Target, a bacterial DUF302 domain-containing protein: MEVAQDIVKKIFTGINFKDILNDLIKEIEMRNYMITRISNIDNILDRSNSGTGTDVKFRYYKIVEFCNLESCSQIISSNLLAGVFMPVKFVVYQPAGEDQIFISFLRPTAFARLFNSKKMIRIAKILEQDMHEVLEEIIF

Starting design, a 66-residue minibinder: SELEQVKAAKKQHRQDSVALFRAIRASGVLGEYIKTAEGKGEYERLKQAQFAILDFLMERQRQLEQ

Folding the sequences together gives this model.
């Protein structure tokens, strides 16, 4: 598993953080996924850092977790240990002092290869294609 | 039941919407048009309309499940 190969990162300019987050959620939901959790890491770390003097490296940092019953249940029933990687997620962030917004994800096929299951790889490919398409629709 | 009808409508709407977006992007004429400033705006408005319908159906489903 290698960062450069297995973590997809896409850069967005000319759109504010609220709008890109909303667009991301809508593109996910349109493809029959449910948002299971949004973790507001920026809010948590901001509260922790206000009294510590530690520099915050980002203006925004949120984790958007999602799944659907078919892909989640099929991946996890192929190997229960796959729950370490599910539900899948996008990381959406804006570095401090920058106008660029980044969306990244771990390729489902990257973790599926760990389990030596052709079924899991087939499902992971579909999920990965959907995740790429979601990001392509945001830019477009 | 009304709940099952709404679930079916939601599923169909998602399928129809994604198929429509894919068809537009794959069209030679429309695919090039949506890269222009005007076409991009029209494509975004089309997507927002489909999202609004989905939001309505999702909210109706939540109401019926109470």
């Amino acid at each position: 598993m290698e960062v450069a190969q297995d973590i997809v990162k896409k850069i967005f300019t000319g759109i504010n953080f609220k709008d890109i987050l909303n667009d991301l959620i809508k593109e996910i939901e349109m493809r029959n996924y449910m948002i299971t959790r949004i973790s507001n890491i920026d809010n948590i770390l901001d509260r922790s850092n206000s009294g510590t003097g530690t520099d915050v490296k980002f203006r925004y940092y949120k984790i958007v977790e999602f799944c659907n019953l078919e892909s989640c249940s099929q991946i996890i029933s192929s190997n229960l240990l796959a729950g370490v990687f599910m539900p899948v997620k996008f990381v959406v962030y804006q570095p401090a002092g920058e106008d660029q917004i980044f969306i990244s994800f771990l390729r489902p096929t990257a973790f599926a290869r760990l389990f030596n299951s052709k079924k899991m790889i087939r499902i992971a490919k579909i999920l990965e294609q959907d995740m790429h398409e979601v990001l392509e629709e945001i830019i477009f | 039941s009304e709940l099952e009808q709404v679930k079916a409508a939601k599923k169909q709407h998602r399928q129809d919407s994604v198929a429509l977006f894919r068809a537009i992007r794959a069209s030679g004429v429309l695919g090039e048009y949506i890269k222009t400033a005007e076409g991009k705006g029209e494509y975004e408005r089309l997507k927002q309309a489909q999202f609004a319908i989905l939001d309505f159906l999702m909210e109706r489903q939540r109401q019926l499940e109470q």

The site comprised two stretches of the target, D23 to N32 and E133 to F140, each running from a helix into a loop. It was rich in acidic residues, with nonpolar surface around M30, I139 and F140, and was faced mainly by binder helices 1 and 3. All structures and binding effects described here were computed, not measured. Each variant was built on the best design so far, called the working design, and compared with it.

## Design 1: K40E

The helix 3 substitution K40E made predicted binding much weaker. The lysine had rested against target F140, and the variant could not be placed reliably. Glutamate was probably repelled by the acidic site. K40 was retained.

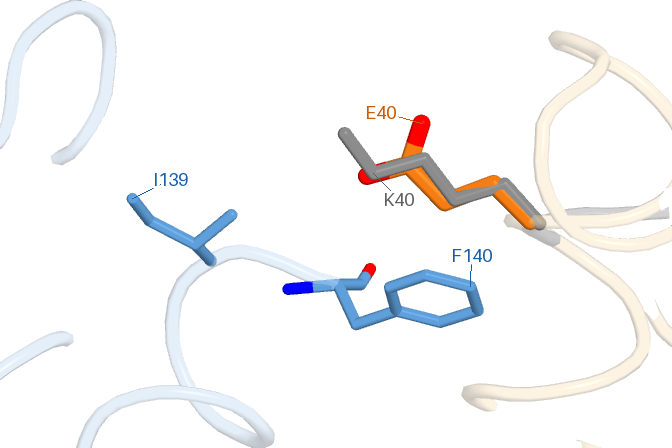
K40E, laid onto the earlier pose near target I139 and F140, with the old side chain in gray, the new in orange and target residues in blue. Here and below, any dashes link polar atoms that lie close in one sampled model; the discussion ignores those that don't recur across predictions.

## Design 2: L54K

With L54K in helix 3, the design was far less likely to bind, by the model. Leucine had packed against target E29 and M30, whereas lysine gave no dependable binding mode. The cost of burying a charge beside the methionine may have outweighed any attraction to the glutamate. L54 stayed.

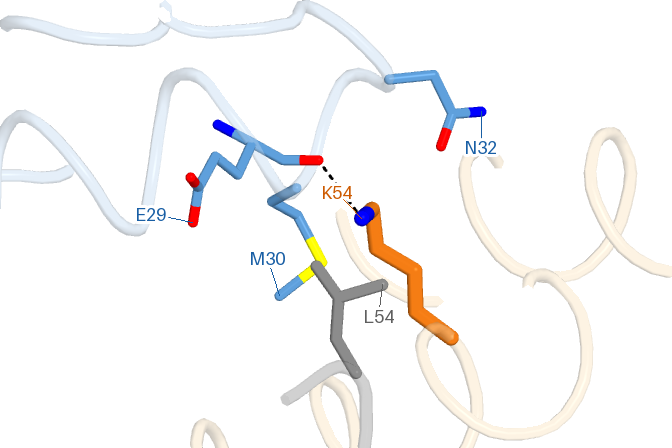
L54K with target E29, M30 and N32.

## Design 3: R14Q

Computed binding went up sharply with R14Q in helix 1, and this variant became the working design. Glutamine preserved the hydrogen bond to the target E29 backbone and the packing against target M30 and N32, but lost the hydrogen bond to N32. Binder V18 also came into contact with target R31. A shorter, neutral side chain may fit better near that target arginine, although the contacts hardly explain so large a gain.

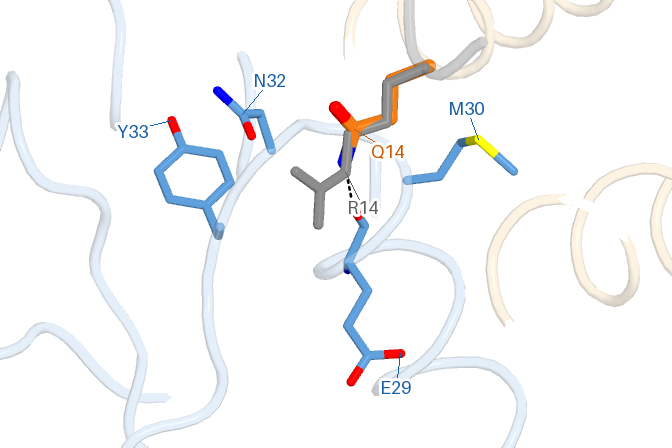
R14Q with target E29, M30, N32 and Y33.

## Design 4: Q14M

Q14M left predicted binding about the same and was not adopted. Methionine still lay against target M30 and N32 but made no hydrogen bond to the target E29 backbone. That bond appeared dispensable when a flexible side chain supplied the packing.

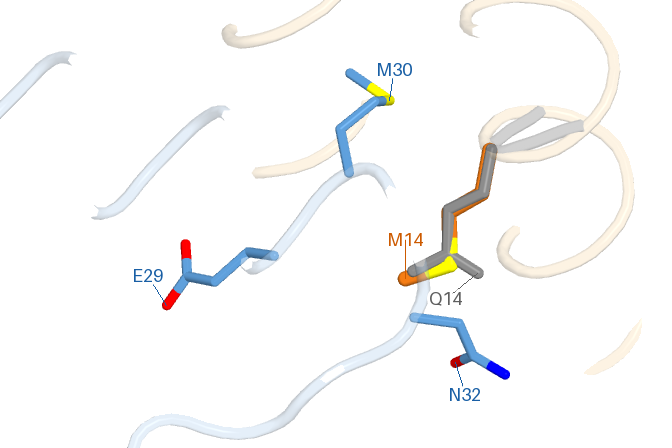
Q14M beside target E29, M30 and N32.

## Design 5: F21L, R22K and Y43F

Together, F21L and R22K in helix 1 and Y43F in helix 3 were predicted to destabilize the complex greatly, and none was kept. Binder F21 had grazed target M30 and E137, binder R22 had formed a salt bridge with target E133, and binder Y43 had hydrogen-bonded to target E137. The variant's placement was uncertain. Loss of the tyrosine hydroxyl was one plausible cause, but the three effects could not be separated.

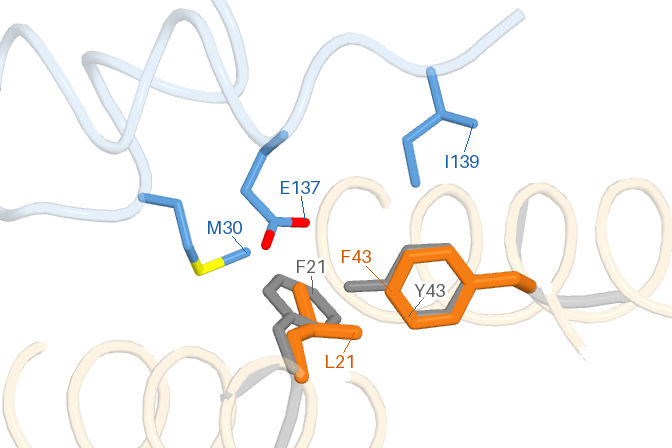
Y43F and F21L, laid onto the earlier pose, with target M30, E137 and I139.

## Design 6: M58Q

M58Q, late in helix 3, was predicted to be harmless but no improvement, so M58 remained. Packing against target E29 dwindled to a glancing contact, while binder R25 reached target E136 and binder Q48 hydrogen-bonded to target D23. The methionine's contact was apparently either minor or offset by these additions.

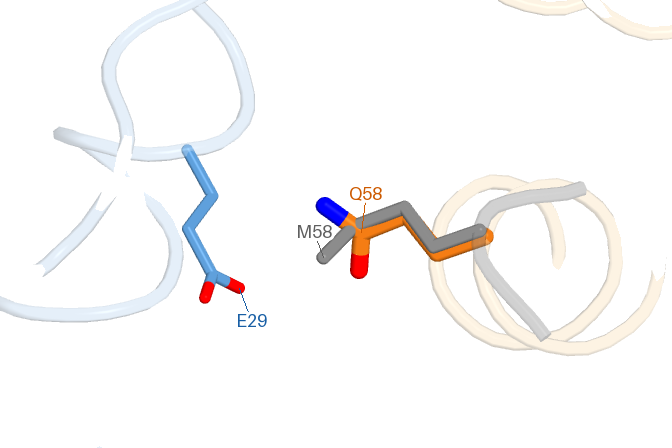
M58Q next to target E29.

## Design 7: K47L

Computed binding fell steeply with K47L in helix 3, which was discarded. Lysine had formed salt bridges with target E27 and E137 and a hydrogen bond to the E137 backbone, linking both stretches of the site. Leucine can make none of these, which probably explains why no reliable complex emerged.

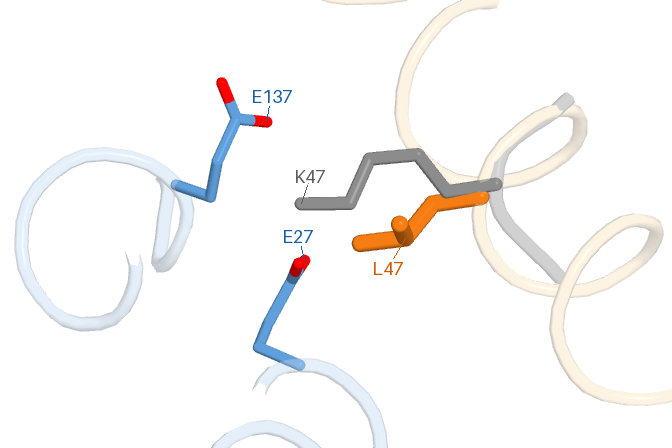
K47L, laid onto the earlier pose, with target E27 and E137.

## Design 8: K47R

Predicted binding was stronger with K47R, which was carried forward. Arginine kept the salt bridge to target E27 and exchanged the bonds to target E137 for a salt bridge to target D23. Binder F21, R25 and Q48 gained contacts with target E137, E136 and D23, respectively. In this background, the broad guanidinium group may have preserved the charge pairing while letting other residues settle closer.

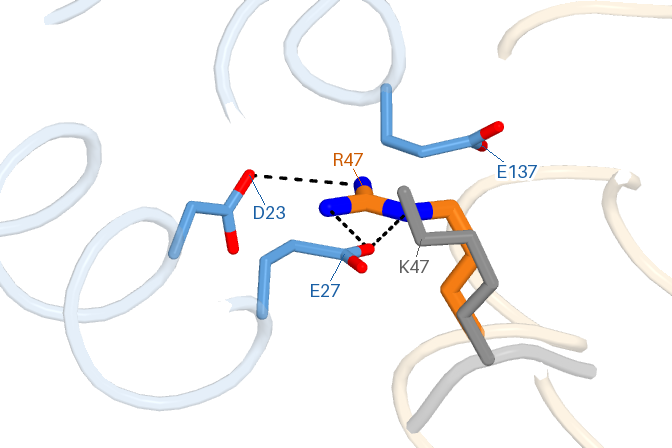
K47R among target D23, E27 and E137.

## Design 9: V18L

V18L in helix 1 made no appreciable difference to computed binding and was set aside. Valine had contacted target R31, and the larger leucine reached target M30 as well. That gain may have been cancelled elsewhere: binder R22 approached the like-charged target R31, and binder F21 and K40 lost their contacts with target E137 and F140, respectively.

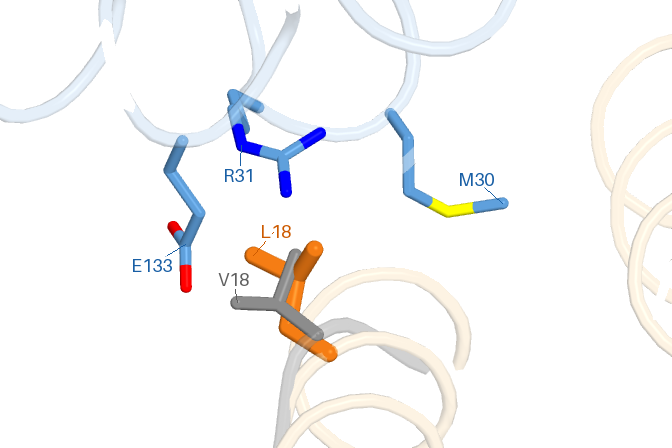
V18L with target M30, R31 and E133.

## Design 10: S17I, Y43L and F51D

The combination of S17I in helix 1 with Y43L and F51D in helix 3 was predicted to be very harmful and was dropped. Binder S17 had touched target M30, binder Y43 had engaged target E137 and I139, and binder F51 had covered target K26, E27 and M30. The model found no convincing arrangement for the variant. Replacing an aromatic ring with a carboxylate beside target E27 was probably costly, though that change was not tested alone.

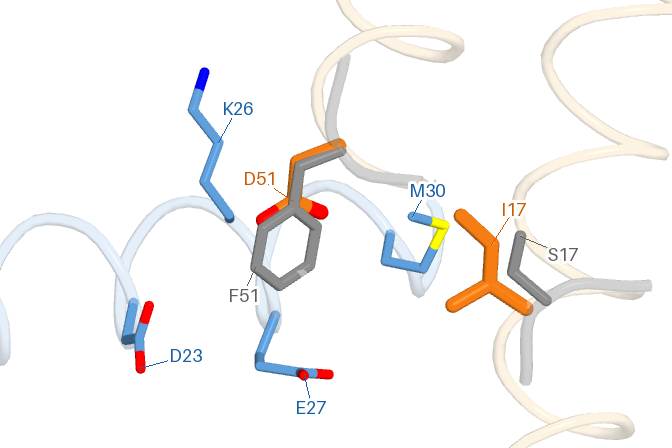
F51D and S17I, laid onto the earlier pose, with target D23, K26, E27 and M30.

## Design 11: Q48R

With Q48R in helix 3, the design was about as likely to bind, by the model, and Q48 was retained. The hydrogen bond to target D23 became a salt bridge, while binder K40 lost its hydrogen bond to the target F140 backbone. A neutral polar group seemed sufficient here.

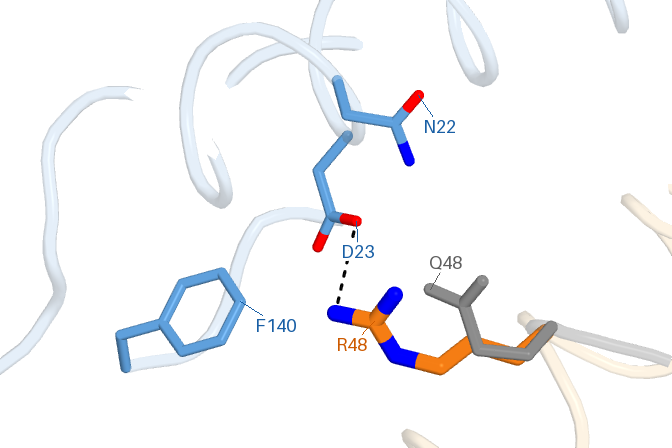
Q48R with target N22, D23 and F140.

## Design 12: E44N

E44N in helix 3 was predicted to stabilize the complex and entered the working design. Glutamate had made no persistent contact, whereas asparagine hydrogen-bonded to the backbone of target I139. Both the new bond and the removal of a negative charge near an acidic surface may have contributed.

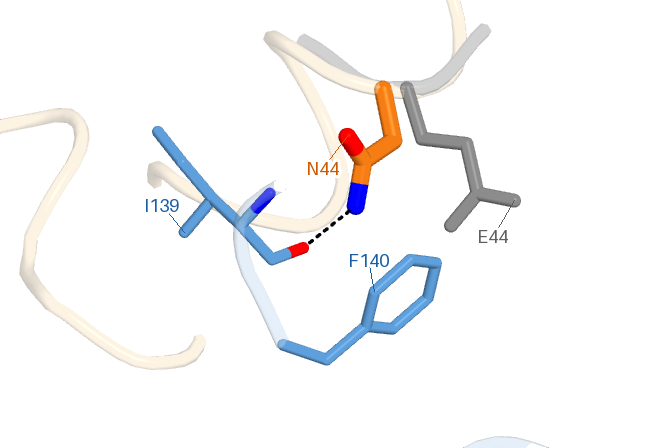
E44N beside target I139 and F140.

## Design 13: R22N

Predicted binding was far weaker after R22N in helix 1, so R22 stayed. The salt bridge to target E133 disappeared, and asparagine only skimmed target E133 and E137. Binder R25 lost its packing against target E137, and binder K40 and N44 lost their hydrogen bonds to the target backbone. Arginine's reach and charge probably helped to seat the target's whole C-terminal stretch.

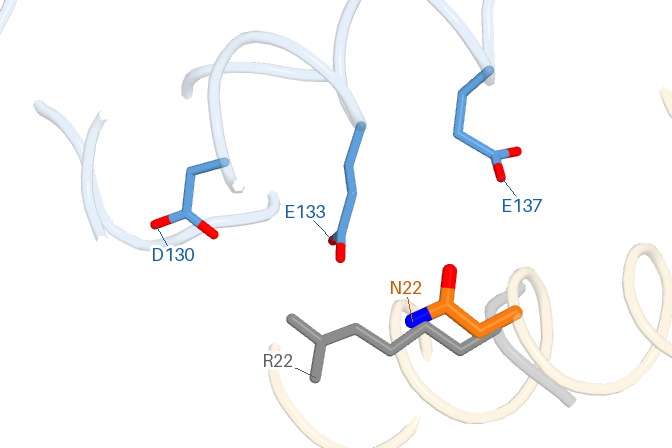
R22N with target D130, E133 and E137.

## Design 14: Q14V, Y43M and Q48K

When Q14V in helix 1 was combined with Y43M and Q48K in helix 3, computed binding went down markedly, and all three were rejected. Valine lay against target M30 and R31, without glutamine's contacts to target E29 and N32, and binder S17 and V18 lost their packing. Methionine did not replace the tyrosine's contacts with target E137 and I139. Lysine formed a salt bridge with target D23, which apparently could not compensate. No single substitution could be blamed.

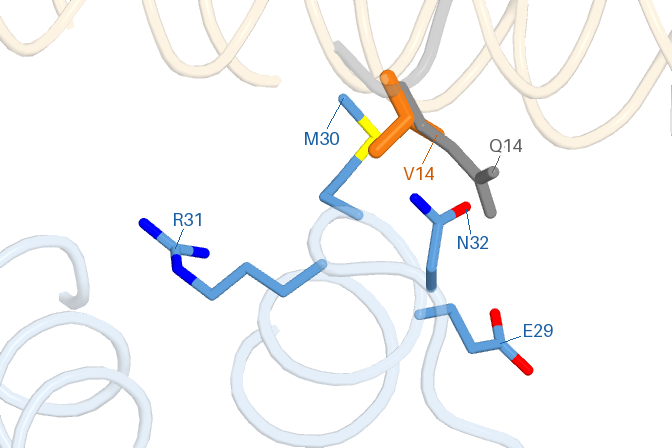
Q14V with target E29, M30, R31 and N32.

## Design 15: Q14I

Q14I alone was predicted to be strongly harmful, and Q14 was kept. Isoleucine still touched target M30 and N32 but lacked the hydrogen bond to the target E29 backbone. Binder V18 left target M30, and binder K40 and N44 lost their bonds to the target backbone. Because methionine had been tolerated without the E29 bond, the likelier cause was isoleucine's β-branched shape, which may have shifted the binder.

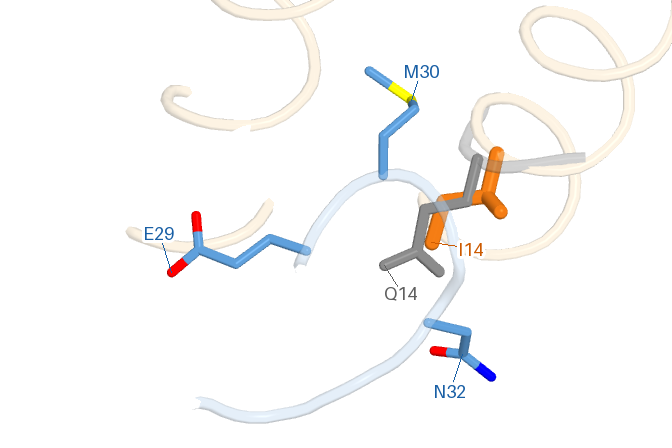
Q14I beside target E29, M30 and N32.

## Design 16: K11L, V18L and Q50A

K11L and V18L in helix 1, together with Q50A in helix 3, strengthened predicted binding and gave the next working design. Binder L11 brushed target N32, where lysine had made no lasting contact. Binder position 18 still met target M30 and R31, and position 50 still only grazed target M30. Binder Q14 gained a hydrogen bond to target N32, while binder R22 neared target R31 and binder F21 lost its packing against target E137. V18L had been neutral in an earlier background, and these small shifts did not identify the source of the gain.

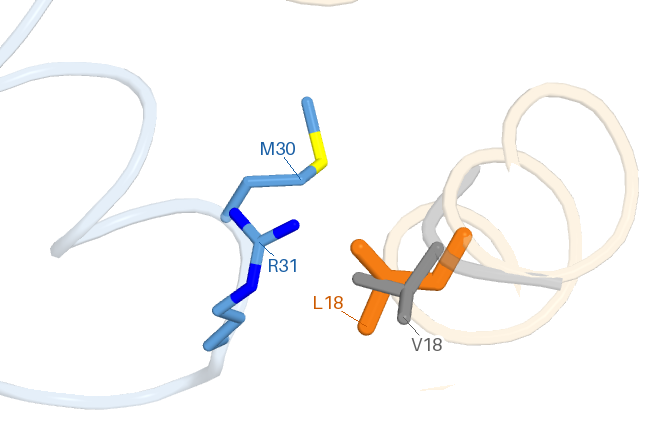
V18L against target M30 and R31.

## Design 17: R47K

The reversion R47K left computed binding essentially unchanged, and R47 was retained. Lysine formed salt bridges with target E27 and E137 in place of D23 and E27, and kept the hydrogen bond to the E137 backbone that arginine also made in this background. Binder Q14 lost its hydrogen bond to target N32. Positive charge seemed to be the main requirement, with arginine's earlier advantage depending on context.

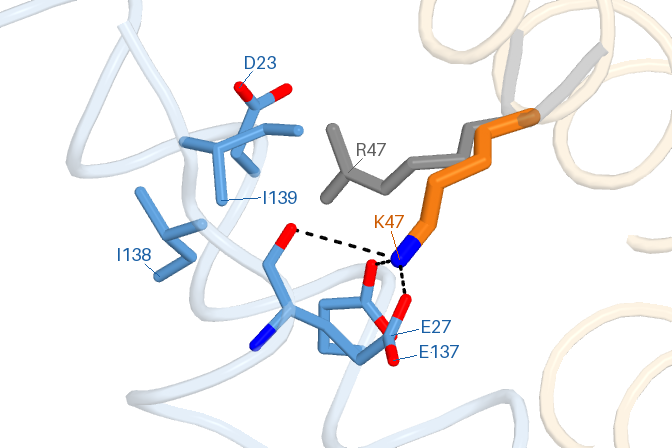
R47K with target D23, E27, E137, I138 and I139.

## The best design and the target's preferences

Design 16 was the best overall, with far stronger predicted binding than the starting design. It carried K11L, R14Q, V18L, E44N, K47R and Q50A.

Final sequence: SELEQVKAAKLQHQQDSLALFRAIRASGVLGEYIKTAEGKGEYNRLRQAAFAILDFLMERQRQLEQ

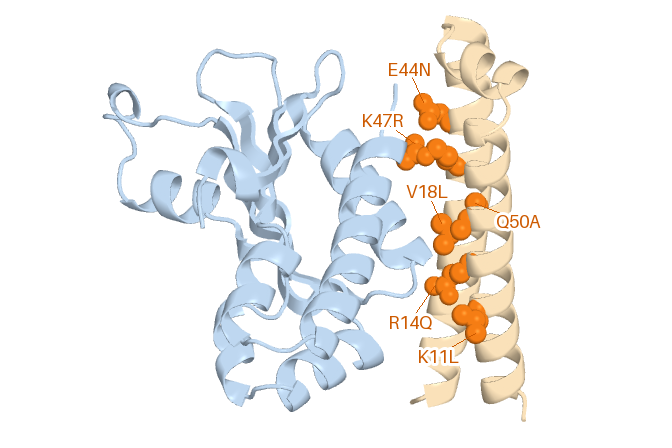
The final complex, with the target in pale blue, the binder in pale orange and side chains that differ from the start as orange spheres.

The predictions favored a binder that covered target M30 with largely nonpolar side chains, from binder F51, L54 and a valine or leucine at 18, and met the surrounding acids with positive charge. Long basic residues suited binder position 22, opposite target E133, and position 47, opposite target E27, where either lysine or arginine served. Binder R25 and Y43 engaged target E137; every design lacking Y43 fared much worse, although it was never changed alone. At the target's C terminus, the model favored lysine at binder position 40 and a neutral amide at 44. Position 14 was best filled by an uncharged, flexible residue such as glutamine or methionine, while 48 and 58 tolerated the single changes tried.

The predictions argued against arginine or β-branching at binder position 14, a short neutral residue at 22, a nonpolar one at 47, acids at 40 and 44, and lysine at 54. Less certainly, they also disfavored an acid at 51.